# Side-chain swaps in a minibinder against Collimonas chorismate mutase

An arginine projects from a helix of Collimonas chorismate mutase, the target, and both ends of a 64-residue minibinder gather around it. The binder has two helices and an aromatic-rich tail.

Target sequence: MKFSKTPSLGKFFACWFLLFLLAGCQGMAPAPGAADAAQVDRLLTLIDQRLAVAPLVAKAKWNSGGAVNDPPREQLILDAVVAQAKGLDPVFARRFFQAQFDASKAMQLGLHAQWRRQGQGRFDDAPDLGRDVRPVLDRLTPELIAELEKIQPILAQPGMAAYIAMRSKVLVRGDLDGEPRRVALQGWLKN

Starting binder sequence: VKEYDELSPEEQEEIIRELRRLMDEARRMEREAERRGDPAGVREARRAIRRVFDEVLFYAWPNW

Here is the predicted structure of the unmutated complex.
Amino acid sequence: MKFSKTPSLGKFFACWFLLFLLAGCQGMAPAPGAADAAQVDRLLTLIDQRLAVAPLVAKAKWNSGGAVNDPPREQLILDAVVAQAKGLDPVFARRFFQAQFDASKAMQLGLHAQWRRQGQGRFDDAPDLGRDVRPVLDRLTPELIAELEKIQPILAQPGMAAYIAMRSKVLVRGDLDGEPRRVALQGWLKN
Amino acid sequence: VKEYDELSPEEQEEIIRELRRLMDEARRMEREAERRGDPAGVREARRAIRRVFDEVLFYAWPNW
């Protein structure tokens, strides 16, 4: 008597589940250790504090008609900031601060475009750039340099760029659909 | 004393042009001193570079 067993649907599903499990396990990078995670969070908090200044600058420039883009001035300032960062690789320092300048400009230009569409008039509450904004940025630059000296040696860790990008969604403001936040992370992360 | 952002566009452009000229001159002096093997000349040029950076941050501080 011949009785052939038909293959069960359970064997098909079991094989299919095994393939899904194997594929899922390969997609996870390890999280950094607690000390490295704390350094990441400190850096991202400083990035957020700097980006938080951009709406204030945007109001002042909206009222004055001052340009957001000033490439000759930006290059001189970038050279000066990189020279202050003696403990950093100068290419890394330049890419990082370029990203912060570009993120602030993205915020300012995006807000100006929004205010233009809204027919926004003069702001009554615009800050004085020299009195109200300059001291904040003068403080943040050396604080960022000091934190980058701690971050630079850990950036090459596998999965660190993905971890920083993930933490940035918690710690860095998501104005303008997160575009300024994305720009602040461009060009200096390693894979 | 007026802040940089209170100056006319022409005044702003002149300040940036002058600061760039001073930096280019100081870096040229550094390269020349290095070529001739003059360590004192290199130190002098680097002091000039630092002075220009201080003026850059005073006049043209980052407002981005």

That arginine is target R73. Nearby, target L76, I77 and A80 form a nonpolar strip, while target K61 and R134 offer hydrogen bonds. All structures and outcomes here come from computation, not experiment. Each variant is compared with its parent, the best design so far.

## E to V at position 3, L to N at position 57

Binder E3 rests against target G130 and forms a salt bridge with target R134, which also hydrogen-bonds to the backbone of binder L57. The swaps likely leave predicted complex formation unaffected, and the parent stays. V3 only grazes target G130, while N57 keeps the backbone bond, suggesting that the salt bridge is dispensable.

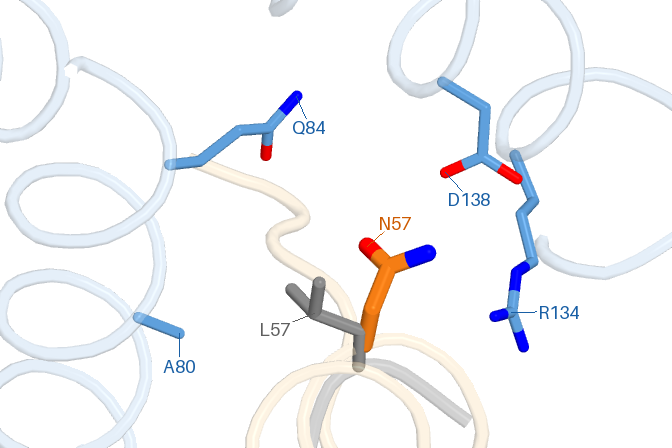
L to N at position 57 near target A80, Q84, R134 and D138, with the old side chain gray, the new one orange and target residues blue. Each close-up shows one of several predicted models, with close polar atoms joined by dashes; a bond that most other predictions lack is treated as absent in the text.

## R to M at position 20

Binder R20, in the first helix, hydrogen-bonds to the backbone of target P72 and leans on target L76. Modelled with the target, the variant is seemingly a weaker binder and is dropped. It yields no reliable pose, so a preference for polarity here is only an inference.

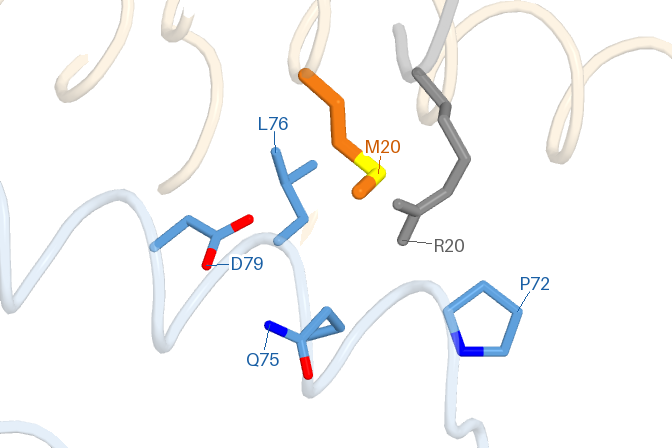
R to M at position 20, with target P72, Q75, L76 and D79.

## Y to F at position 4, F to L at position 53

Binder Y4 lies against target R73, and F53, in the second helix, covers target A80 and A83. The variant shows reduced predicted binding and is set aside. Its placement is uncertain; losing either the hydroxyl at 4 or the broad ring at 53 could be responsible.

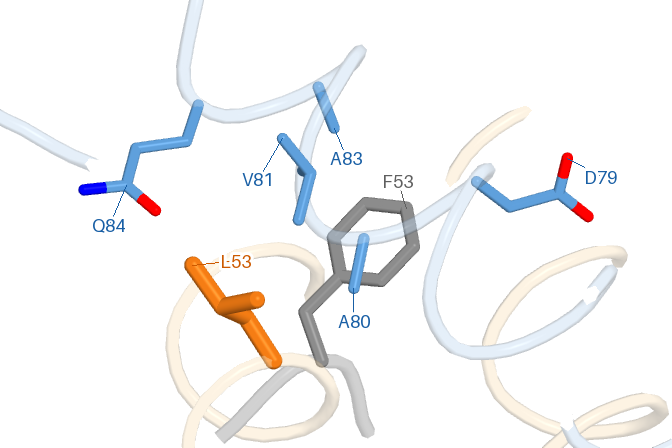
F to L at position 53, with target D79, A80, V81, A83 and Q84.

## E to D at position 3, L to M at position 19

Binder E3 pairs with target R134, and L19 touches target L76. On this prediction, the swaps would make binding little different, so neither is kept. The shorter D3 has no lasting contact, while M19 still meets target L76, plausibly because one nonpolar chain can stand in for another.

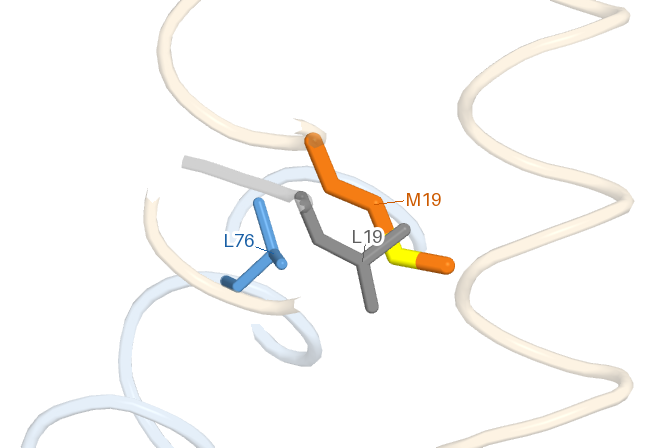
L to M at position 19, beside target L76.

## N to Y at position 63

In the binder's tail, N63 hydrogen-bonds to target K61 through its side chain and to target K61 and Q108 through its backbone. The predicted binding verdict is steady, and the parent stays. Y63 keeps the Q108 bond and reaches target V57, L129 and V133. This packing may offset the lost bonds to target K61 and between binder L57 and target R134.

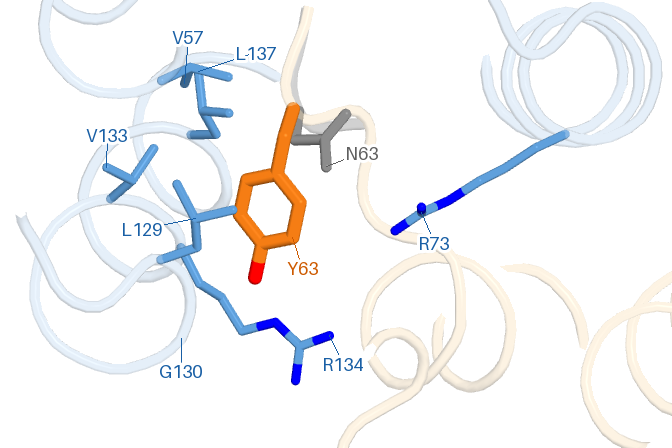
N to Y at position 63, with target residues including V57, L129 and V133.

## L to F at position 19, V to A at position 56

Binder L19 meets target L76, and V56 sits on target L76, I77 and A80. Introducing these swaps decreases predicted affinity, so both are dropped. No dependable pose emerges. Alanine may cover the nonpolar strip poorly, or phenylalanine may crowd it.

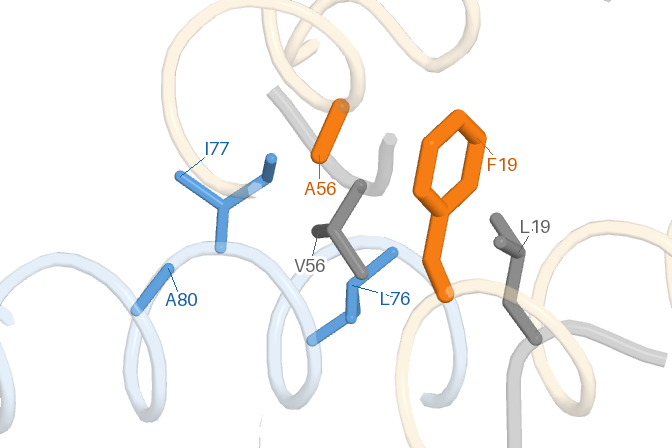
V to A at position 56 and L to F at position 19, with target L76, I77 and A80.

## F to I at position 53, P to V at position 62

Binder F53 covers target A80 and A83, while P62 nestles against target I77 and F101. In the model, the pair likely disfavors complex formation and is not kept. Those contacts persist and V62 adds target L137, so contacts alone do not explain the decline. Ring area or tail stiffness may matter.

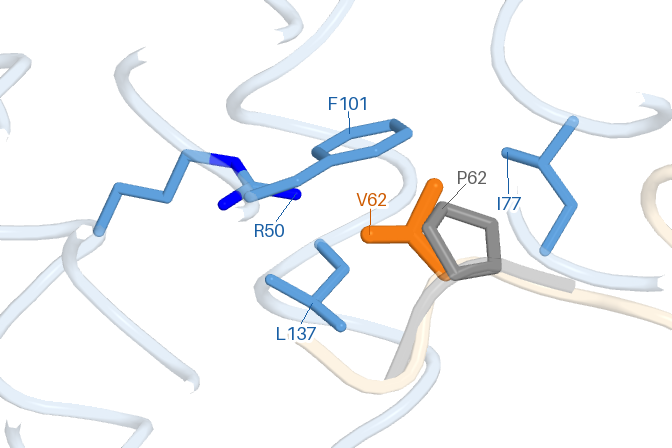
P to V at position 62, with target R50, I77, F101 and L137.

## E to Q at position 3, L to M at position 57

Binder E3 and L57 engage target R134, by salt bridge and backbone hydrogen bond respectively. The modelled variant is seemingly a far stronger binder and becomes the parent. Q3 only brushes target G130 and R134, M57 keeps the backbone bond, and binder A60 stops packing against target R73. These contacts do not account for the large gain, and neither swap can be credited alone.

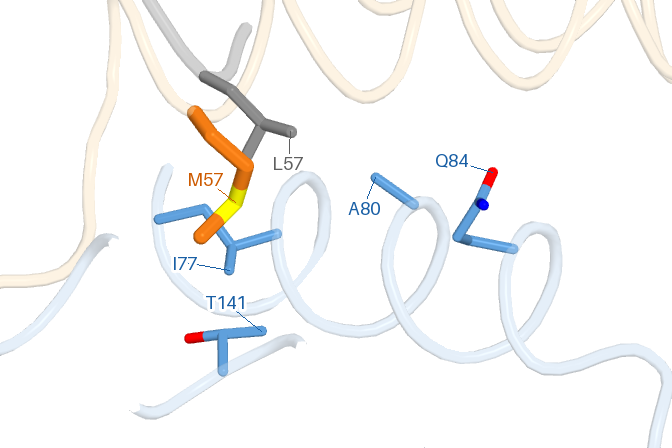
L to M at position 57, with target I77, A80, Q84 and T141.

## F to Y at position 53, F to P at position 58

In this parent, F53 touches target A80, V81 and Q84, and the F58 backbone bonds to target R134. The variant shows greatly reduced predicted binding and is discarded. Y53 keeps the same neighbours, but backbone bonds vanish from binder positions 57 and 58 to target R134, and from 60 and 61 to target R73. Proline may distort the helix end, though its effect is not isolated.

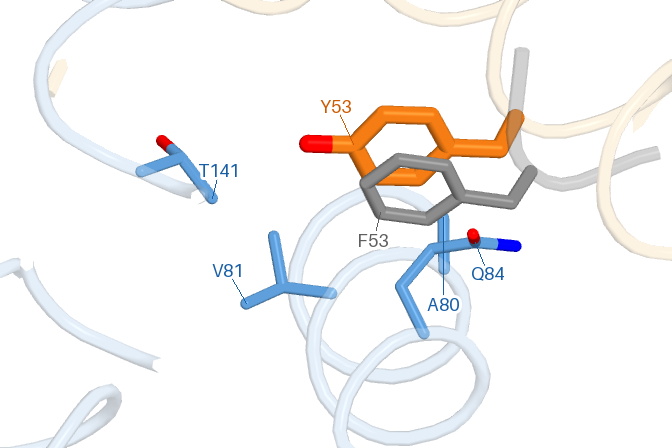
F to Y at position 53, with target A80, V81, Q84 and T141.

## I to L at position 16, R to Q at position 46

Binder I16 contacts target R73 and L76, while R46 lies against the similarly charged target K86. On this prediction, the swaps would make binding weaker, so the parent stays. L16 trades target L76 for P72, and Q46 hardly reaches target K86. Lost packing may outweigh any relief of repulsion.

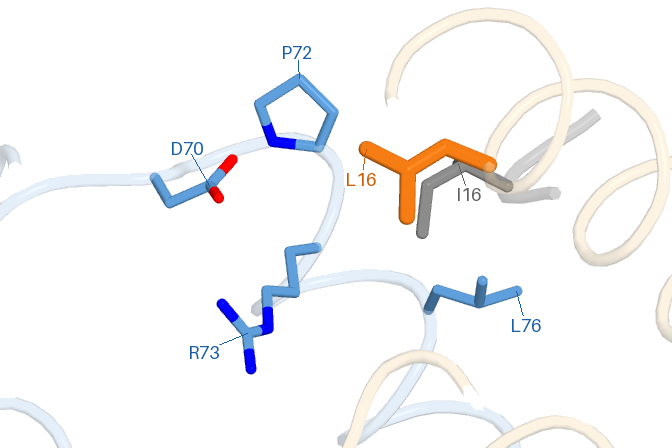
I to L at position 16, with target D70, P72, R73 and L76.

## M to F at position 23, V to P at position 56

Binder M23 touches target A80, and V56 spans target L76, I77 and A80. The computed verdict is steady binding, and neither swap is kept. The binder shifts: P56 has no stable contact, F23 spreads over target L76, D79 and A80, and binder Y4 and D5 gain polar contacts with target D70 and K61, respectively. Gains and losses may cancel.

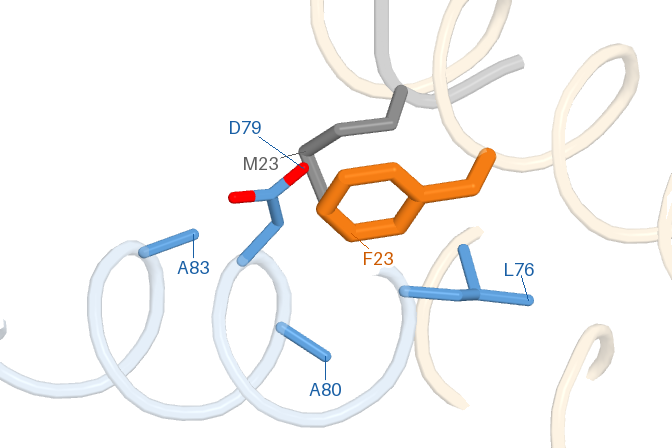
M to F at position 23, with target L76, D79, A80 and A83.

## R to N at position 20, M to L at position 23

The parent's R20 touches target L76 and forms a salt bridge with target D79, while M23 meets target A80. Introducing both swaps increases predicted affinity, making this variant the parent. N20 loses the bridge but still touches target L76, L23 covers target D79 and A80, and binder M57 reaches target I77. Better packing may explain the gain, and asparagine, unlike the earlier methionine, keeps position 20 polar.

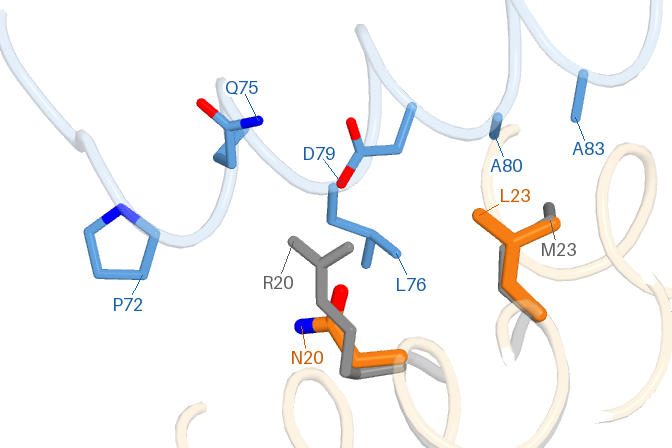
M to L at position 23 and R to N at position 20, with target residues including L76, D79 and A80.

## P to M at position 62, N to Q at position 63

Binder P62 rests on target I77 and F101, and N63 bonds to target K61. These swaps likely leave predicted complex formation unaffected and are not carried forward. The M62 backbone now bonds to target K61, and Q63 lies against target D70 and R73. The tail's new contacts may compensate for backbone bonds lost between the second helix and target R134.

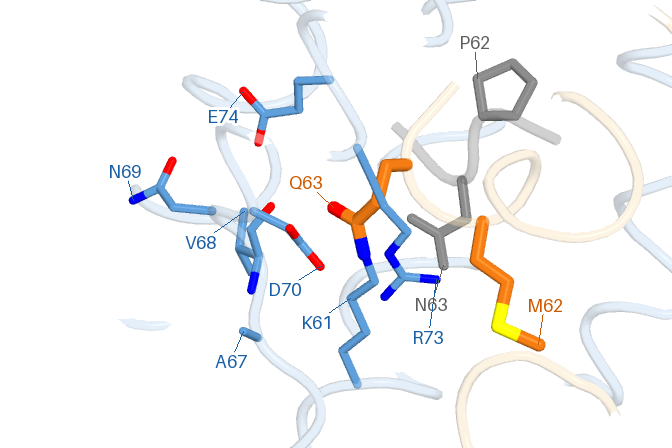
N to Q at position 63 and P to M at position 62, with target residues including K61, D70 and R73.

## W to P at position 61

Binder W61 lies against target L129, R134 and L137, its backbone bonded to target R73. Modelled in the complex, the variant is seemingly a stronger binder and becomes the parent. P61 keeps that bond and the R134 contact, although binder A60 loses its bond to target R73 and M57 leaves target I77. With less contact overall, the benefit may come from proline stiffening the tail.

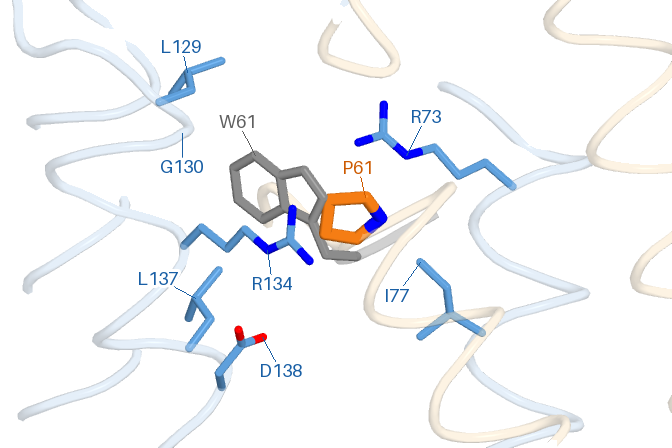
W to P at position 61, with target residues including R73, L129, R134 and L137.

## P to E at position 62

Binder P62 sits on target I77. The variant shows sharply reduced predicted binding and is dropped. E62 turns to target K61 and L129 and forms a salt bridge with target R73, which loses its links to binder D5 and P61. Binder N63 also loses its backbone bond to target K61. The new charge probably competes for the arginine and rearranges the tail.

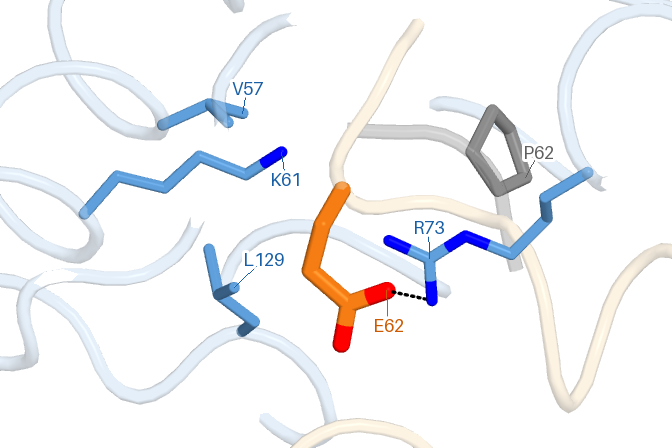
P to E at position 62, with the old binder laid onto the new pose near target V57, K61, R73 and L129.

## The best design and what the target wants

The best design is the variant with W to P at position 61, which inherits E to Q at 3, R to N at 20, M to L at 23 and L to M at 57. It is predicted to bind far better than the start, with a confidently modelled interface.

Final binder sequence: VKQYDELSPEEQEEIIRELNRLLDEARRMEREAERRGDPAGVREARRAIRRVFDEVMFYAPPNW

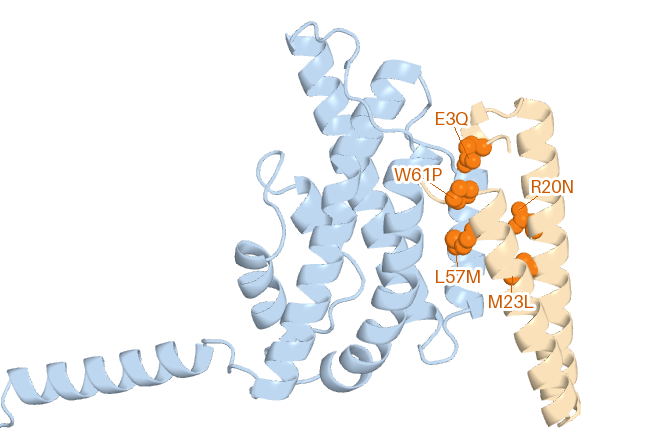
The final complex, with the target pale blue, the binder pale orange and side chains that differ from the start as orange spheres.

The predictions favor nonpolar cover along the target helix from L76 to Q84, supplied by aliphatic side chains at binder positions 16, 19, 23 and 56 and phenylalanine at 53. Binder Q3 with M57, and polar N20 with L23, are favored as pairs, with individual contributions unresolved.

Around this core, binder Y4 and acidic D5 hold target R73, and the backbone at 57 and 58 engages target R134. In the tail, the predictions favor prolines at 61 and 62. Binder N63 bonds to target K61 and Q108, though tyrosine is tolerated there. Binder W64, never varied, lays its large ring against target R73, E74, I77, F101 and K105.

The predictions argue against glutamate at binder position 62, methionine at 20 and, less certainly, proline at 58 or smaller aliphatic residues at 53. Overall, they appear to favor close packing and a well-placed tail backbone over extra salt bridges.